The binder covers a mostly helical surface of a lipoprotein from Planctomycetaceae, where nonpolar side chains lie among polar and charged ones. The binder is a nanobody, with binding loops CDR1, CDR2 and CDR3.

Target sequence (possibly one domain of the protein): MARISRPTIVLLCLLMLTGCGYGEVSPQTYELAKAIHNVSSRQQAEKLPQVNELIASSLKEGQISEQEAEWLRTIVAHADEGDWEEAAKQSRRIMEDQVQY

Starting nanobody: QVQLVESGGGLVQAGDSLRLSCAASGRTFSIYSMGWFRQALGKEREFVAVIDWSGTSTYYTDSVKGRFTISRDNAKNTVYLQMNSLKPEDTAVYYCARAEDILQPLPTDESDYAYWGQGTQVTVSS

Backbone model:
């Protein structure tokens, strides 16, 4: 019978949070995810600077959390690298994951 | 659901000033461009002014440039239209509107706006 110590459980939870999908998000994060999905589906690279400005401003004004900003920036980074499919998938995933809340 | 409520309209004399306010409900105000439109009796609704989400970029129809100033306060979910040097031709119902697409800067077409207020009457007598 395998015993999982508290440090091991904490480590597994941290790793699973990064790989298990998205938690509950603010309404503003939801709108940003929808915009990123639209931009990614249409491969509109010229709109990415404005997306980044909206994320930064939303964080500065306290409308989204540090965690939410990190999620959105990671998704935008996929689009910046030309991986439009992954950016569209992950932004859609944020929206889909809100159904369970 | 977003609701927009204009206030501050009234009857004034030519040359007077008036400030319109538009209170927005909802939790995403700070990422949307906001516009003012107006409709004079017997005419189509026309664009007046728009301000981007950050409040740093604005655009005005030619007939109000230099006289009207659009501004916003994101902490109060409010958009303003300061109207100076009013003329009888400024007489209209003034509408506040919220843009549909957060990534379209400074939209000027009525069809670019998804949510509208009920309007406030401004009447400028000569």
């Amino acid at each position: 019978m395998a015993r999982i110590s508290r440090p091991t459980i904490v480590l597994l939870c941290l790793l699973m949070l990064t790989g298990c999908g998205y938690g509950e998000v603010s309404p503003q994060t939801y709108e940003l995810a929808k915009a990123i999905h639209n931009v990614s589906s249409r491969q509109q690279a010229e709109k990415l600077p404005q997306v980044n400005e909206l994320i930064a401003s939303s964080l500065k004004e306290g409308q989204i959390s540090e965690q939410e900003a990190e999620w959105l920036r990671t998704i935008v980074a996929h689009a910046d690298e030309g991986d439009w499919e992954e950016a569209a998938k992950q932004s859609r995933r944020i929206m889909e994951d809100q159904v369970q809340y | 659901q977003v609701q927009l409520v204009e206030s501050g309209g009234g009857l004034v004399q030519a040359g007077d000033s008036l400030r319109l306010s538009c209170a927005a409900s909802g939790r995403t105000f700070s990422i949307y461009s906001m516009g003012w439109f107006r409709q004079a009796l017997g005419k189509e609704r026309e664009f007046v002014a728009v301000i981007d989400w950050s409040g740093t970029s604005t655009y005005y129809t030619d007939s109000v440039k230099g006289r009207f100033t659009i501004s916003r306060d994101n902490a109060k979910n409010t958009v303003y239209l300061q109207m100076n040097s009013l003329k009888p031709e400024d007489t209209a119902v003034y509408y506040c509107a919220r843009a549909e697409d957060i990534l379209q800067p400074l939209p000027t077409d009525e069809s670019d706006y998804a949510y509208w207020g009920q309007g406030t009457q401004v009447t400028v007598s000569s």

Residues are numbered sequentially along each chain, not by an antibody scheme. Every structure and outcome here is computed, and none is confirmed by experiment. Each mutant changes one nanobody residue in the running best, initially the starting design, and is compared with it.

## Mutant 1: Tyr32Ala

Tyr32 in CDR1 hydrogen-bonds to target Glu31. Does Tyr32Ala make this binder stickier to the target?

Prediction: No, less sticky. Ala32 makes no lasting contact. Binder Arg98 gains a salt bridge to Glu31, but binder Ile102 loses its hold on target Gln50 and Leu54. Removing the ring may unsettle neighbouring CDR3.

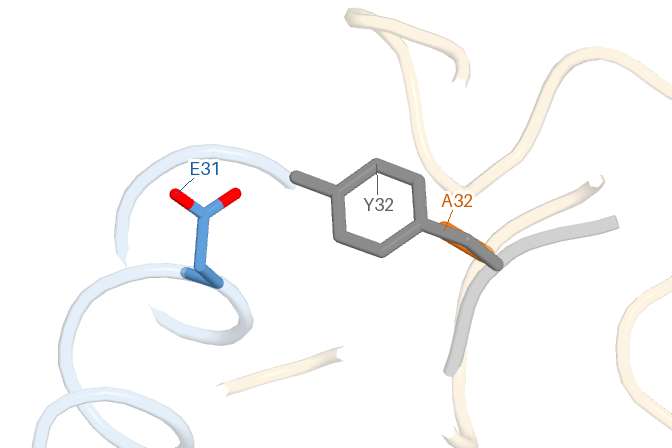
Tyr32Ala beside target Glu31, with the old side chain gray, the new one orange and target residues blue. In every panel, a dashed line is a polar contact in that particular model; a bond that most other predictions lack is treated as absent in the text.

## Mutant 2: Trp53His

Trp53 in CDR2 rests against target Glu53, Leu54 and Ser57. Does Trp53His bring about stronger binding than that of the running best?

Prediction: Yes, much stronger binding results. His53 still leans on Glu53 and Leu54 and now hydrogen-bonds to Ser57, while binder framework residue Asn74 gains a hydrogen bond to target Glu61. A smaller, more polar ring probably suits this partly polar patch. This mutant becomes the running best.

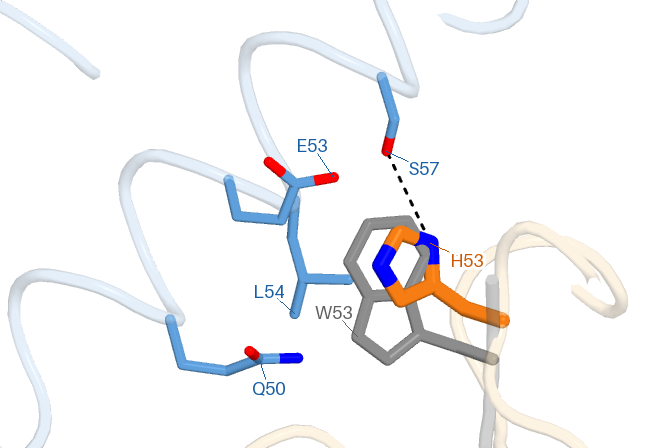
Trp53His with target Gln50, Glu53, Leu54 and Ser57.

## Mutant 3: Tyr32Trp

Binder Tyr32 still offers its hydroxyl to target Glu31. In which direction does Tyr32Trp shift affinity for the target?

Prediction: Downward; affinity likely drops. Trp32 lies against Glu31 without hydrogen-bonding to it, and binder Ile31 trades contact with Glu31 for target Leu32. The bulkier ring may crowd its neighbour.

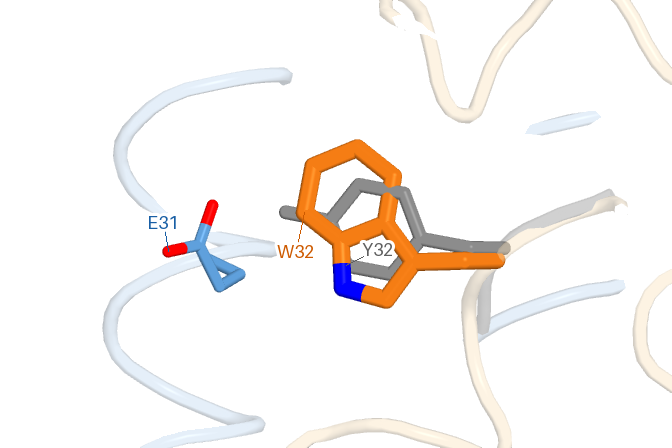
Tyr32Trp beside target Glu31.

## Mutant 4: Ser54Asn

Ser54 in CDR2 has no consistent contact with the target. Does Ser54Asn make this binder stickier?

Prediction: No, about equally sticky. Asn54 reaches target Glu53 with a hydrogen bond, but such a bond may do little more than replace one with water. The running best keeps serine.

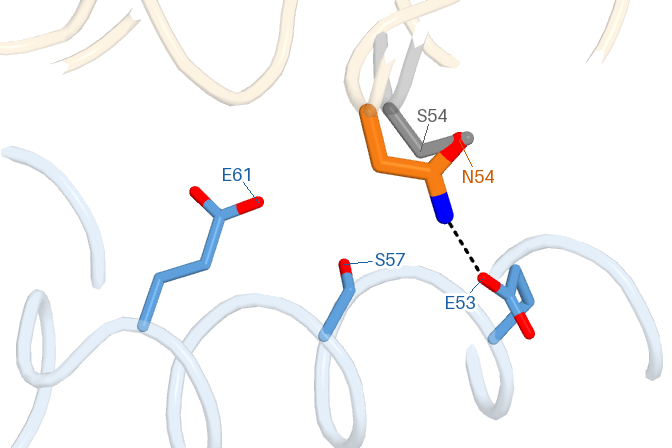
Ser54Asn with target Glu53, Ser57 and Glu61.

## Mutant 5: His53Val

Binder His53 touches target Glu53 and Leu54 and hydrogen-bonds to Ser57. Does His53Val bring about stronger binding?

Prediction: No, binding weakens greatly. Val53 retains only Leu54, and binder Thr28 loses contact with target Glu31. Valine's side chain cannot hydrogen-bond and seems too short to span the patch.

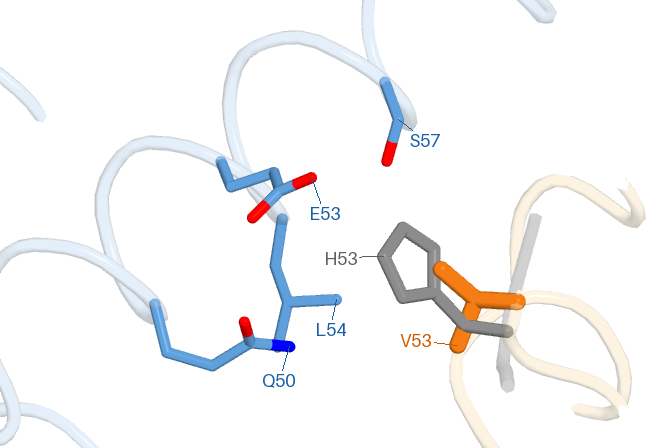
His53Val with target Gln50, Glu53, Leu54 and Ser57.

## Mutant 6: Leu103Phe

Leu103 in CDR3 nestles among target Ala35, Lys47, Gln50 and Val51. Which way does Leu103Phe shift affinity?

Prediction: Downward; affinity likely drops sharply. The mutant cannot be placed reliably on the target, so its contacts are unknown. A site that holds leucine may lack room for a rigid aromatic ring.

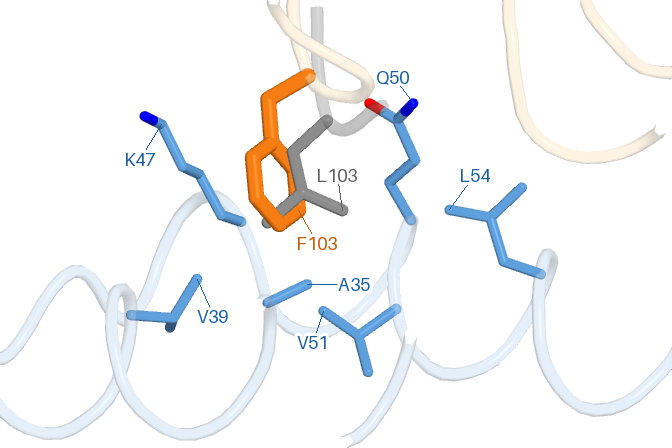
Leu103Phe with target Ala35, Val39, Lys47, Gln50, Val51 and Leu54.

## Mutant 7: Thr28His

In the running best, Thr28 of CDR1 sits against target Pro27 and Glu31. Does Thr28His make this binder stickier?

Prediction: No, far less sticky. His28 touches only Pro27, and binder Arg27 loses its own contact with that proline. The hydrogen bonds from binder His53 to target Ser57 and binder Asn74 to target Glu61 also disappear. Such distant losses suggest that the ring shifts the whole nanobody.

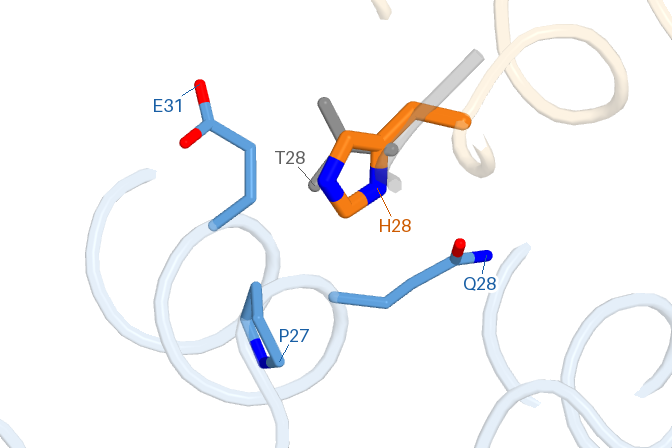
Thr28His with target Pro27, Gln28 and Glu31.

## Mutant 8: Thr28Ile

Binder Thr28, which contacts target Pro27 and Glu31, branches at the beta carbon, as isoleucine does. Does Thr28Ile bring about stronger binding?

Prediction: No; binding roughly matches the running best. Ile28 meets target Pro27 and Gln28, while binder Tyr32 loses its hydrogen bond to Glu31. The similar shape may let isoleucine stand in without a net gain. Threonine stays.

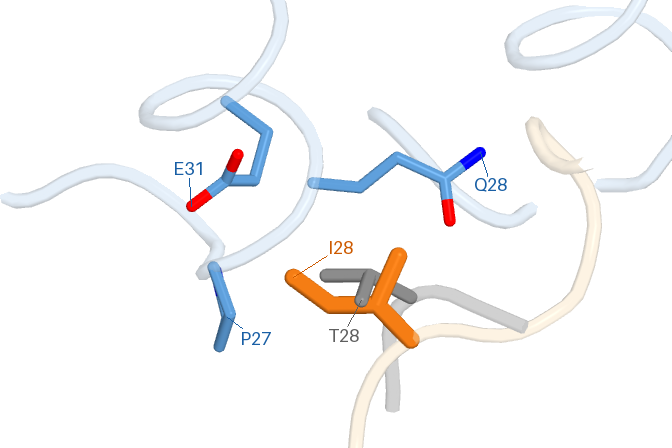
Thr28Ile with target Pro27, Gln28 and Glu31.

## Mutant 9: Thr28Leu

Leucine branches one carbon farther out than binder Thr28, the residue against target Pro27 and Glu31. In which direction does Thr28Leu move affinity?

Prediction: Downward; affinity likely drops. Leu28 reaches target Pro27, Gln28 and Glu31, and binder Tyr32 again loses its hydrogen bond. Isoleucine tolerates that same loss, so the contacts do not explain the difference. Beta branching may better support the loop's shape.

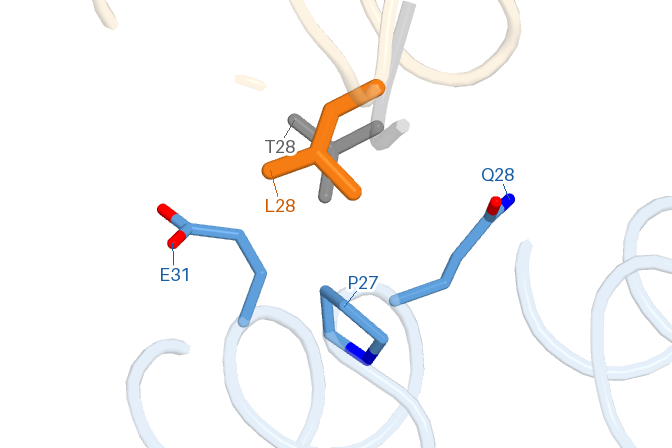
Thr28Leu with target Pro27, Gln28 and Glu31.

## Mutant 10: Ile102Phe

Ile102 in CDR3 presses against target Ala35 and Leu54, and its backbone hydrogen-bonds to Gln50. Does Ile102Phe make this binder stickier?

Prediction: No, much less sticky. No dependable bound arrangement emerges. Phenylalanine is also hydrophobic, so the likelier problem is shape: its ring may not fit between the target helices.

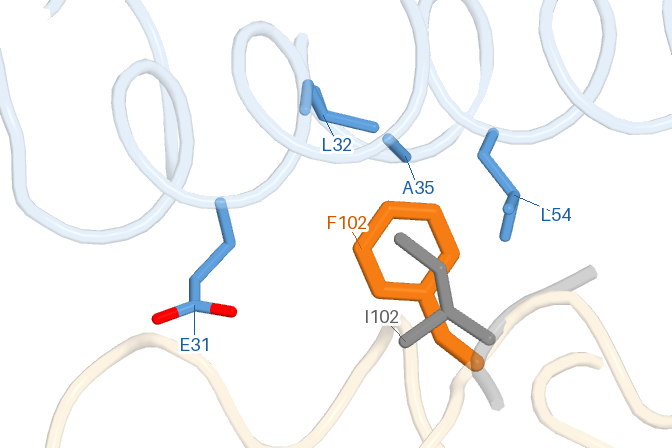
Ile102Phe with target Glu31, Leu32, Ala35 and Leu54.

## Mutant 11: His53Ser

Binder His53 combines contact with target Glu53 and Leu54 with a hydrogen bond to Ser57. Does His53Ser, which offers a small polar side chain, bring about stronger binding?

Prediction: No, binding weakens greatly. Ser53 only grazes Leu54, and binder Asn74 loses its bond to target Glu61. Polarity apparently achieves little without the reach and surface of a ring.

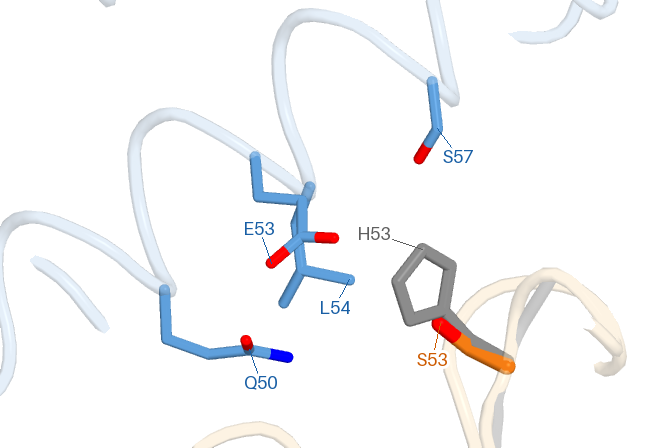
His53Ser with target Gln50, Glu53, Leu54 and Ser57.

## Mutant 12: His53Arg

Binder His53 lies against target Glu53 and Leu54 and bonds to Ser57, with acidic Glu61 farther along the helix. Which way does His53Arg shift affinity?

Prediction: Downward; affinity likely drops steeply. Arg53 keeps the Leu54 contact and Ser57 bond and forms a salt bridge with Glu61. However, it leaves Glu53, and binder Asn74 no longer bonds to Glu61. The long, flexible chain may displace Asn74 while fitting less snugly than histidine.

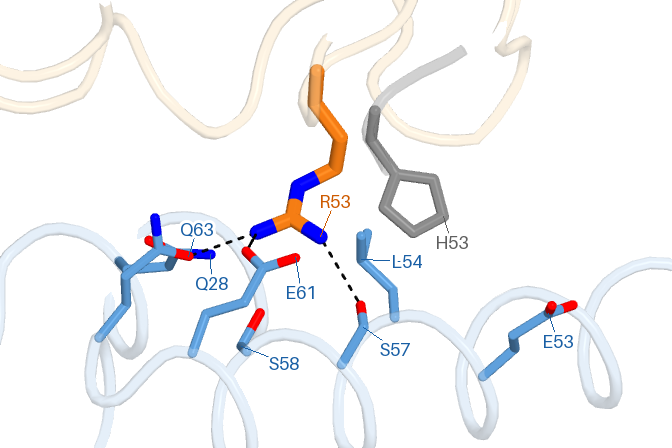
His53Arg with target Glu53, Leu54, Ser57 and Glu61 among the residues drawn.

## Mutant 13: Tyr32Leu

Binder Tyr32 presents a flat ring and hydrogen-bonds to target Glu31. Does Tyr32Leu make this binder stickier?

Prediction: No, far less sticky. The modelled placement is too uncertain to read contacts from. A branched, nonpolar side chain may sit poorly beside the glutamate, though it is unclear why the setback exceeds that of alanine.

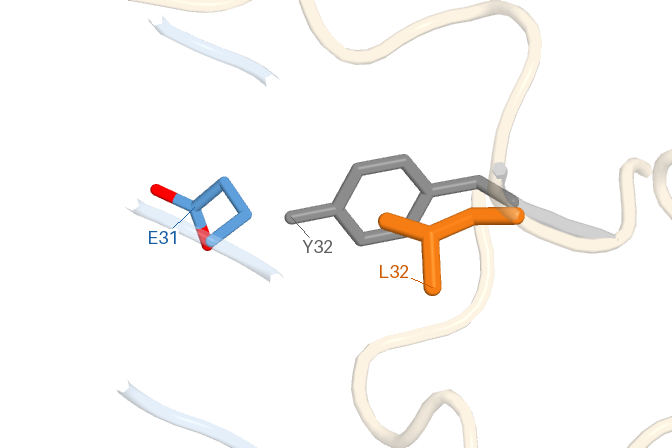
Tyr32Leu beside target Glu31, with the mutant laid onto the earlier design's pose.

## Mutant 14: Tyr32His

Histidine has a ring too, but is shorter than binder Tyr32, which hydrogen-bonds to target Glu31. Does Tyr32His bring about stronger binding?

Prediction: No; binding is about level with the running best. His32 makes no persistent target contact, so the Glu31 bond appears dispensable. Taken with alanine, tryptophan and leucine, this suggests that a moderately sized polar ring matters more, perhaps by supporting nearby loops. Tyrosine stays.

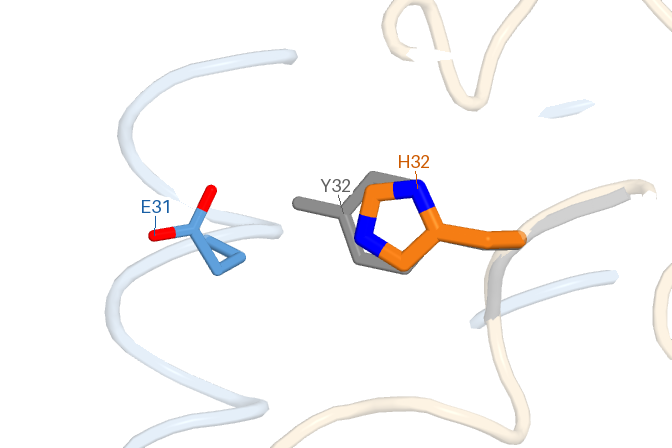
Tyr32His beside target Glu31.

## Mutant 15: Asp101Gln

In the running best, Asp101 of CDR3 forms a salt bridge with target Lys47. In which direction does Asp101Gln shift affinity?

Prediction: Downward; affinity likely falls a long way. Neutral Gln101 finds no stable partner on the target. Binder Thr28 gains contact with target Gln28 and binder Ser30 bonds to target Glu61, but binder Ile31 leaves target Glu31 and binder His53 loses its bond to target Ser57. The charge pair probably helps hold the nanobody's orientation.

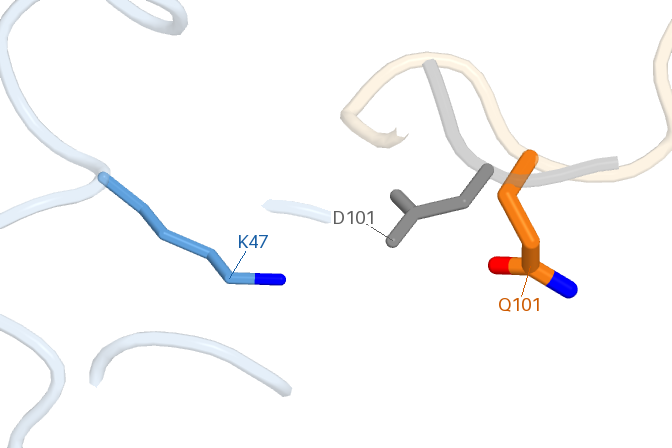
Asp101Gln beside target Lys47.

## Mutant 16: Ile31Leu

Ile31 in CDR1 contacts target Gln28, Glu31 and Leu54. Does Ile31Leu make this binder stickier?

Prediction: Yes, stickier. Leu31 keeps those partners and also reaches target Leu32, while the backbone of binder Arg27 gains a hydrogen bond to target Gln28. Moving the branch outward probably fits the nonpolar patch better without adding bulk. This mutant becomes the running best.

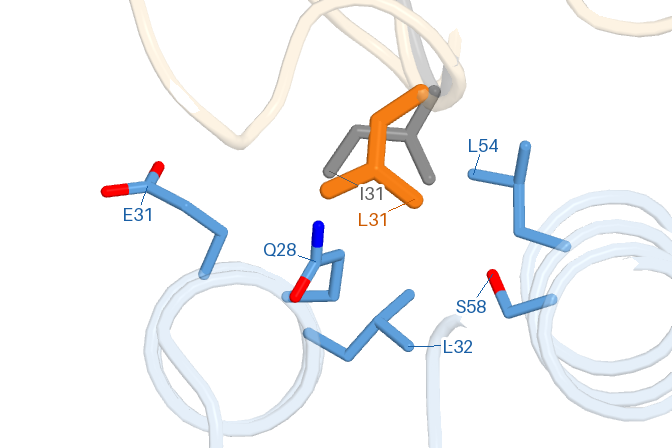
Ile31Leu with target Gln28, Glu31, Leu32, Leu54 and Ser58.

## The final design

The best design overall carries Trp53His and Ile31Leu. It is predicted to bind far better than the starting nanobody, and its interface is modelled with confidence.

Final nanobody: QVQLVESGGGLVQAGDSLRLSCAASGRTFSLYSMGWFRQALGKEREFVAVIDHSGTSTYYTDSVKGRFTISRDNAKNTVYLQMNSLKPEDTAVYYCARAEDILQPLPTDESDYAYWGQGTQVTVSS

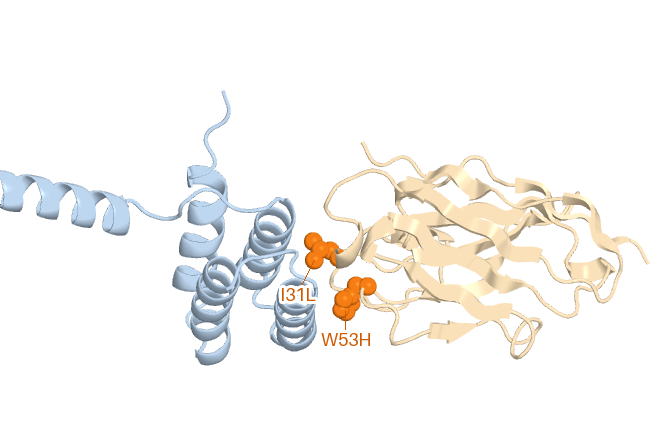
The whole final complex, with the target pale blue, the binder pale orange and the side chains that differ from the start as orange spheres.

## What does this target want from a binder?

The predictions favor aliphatic side chains against the target's nonpolar centre: binder Leu31 against target Leu32 and Leu54, binder Ile102 against Ala35 and Leu54, and binder Leu103 among Ala35, Lys47, Gln50 and Val51.

Around that centre, they favor well-placed polar groups. Histidine is the best residue tried at binder position 53, and in the final model it both touches target Glu53 and Leu54 and hydrogen-bonds to Glu53 and Ser57. Binder Asn74 bonds to target Glu61, and binder Asp101 supplies a negative charge for target Lys47. In CDR1, position 28 suits beta-branched threonine or isoleucine, and position 32 suits tyrosine or histidine.

The predictions argue against phenylalanine at binder positions 102 and 103, histidine or leucine at 28, alanine, leucine or tryptophan at 32, and neutral glutamine at 101. At 53, both shorter and larger side chains fare worse than histidine. A new hydrogen bond or salt bridge does not by itself raise predicted affinity; the gains come from side chains that appear to fit their site while preserving the contacts around them.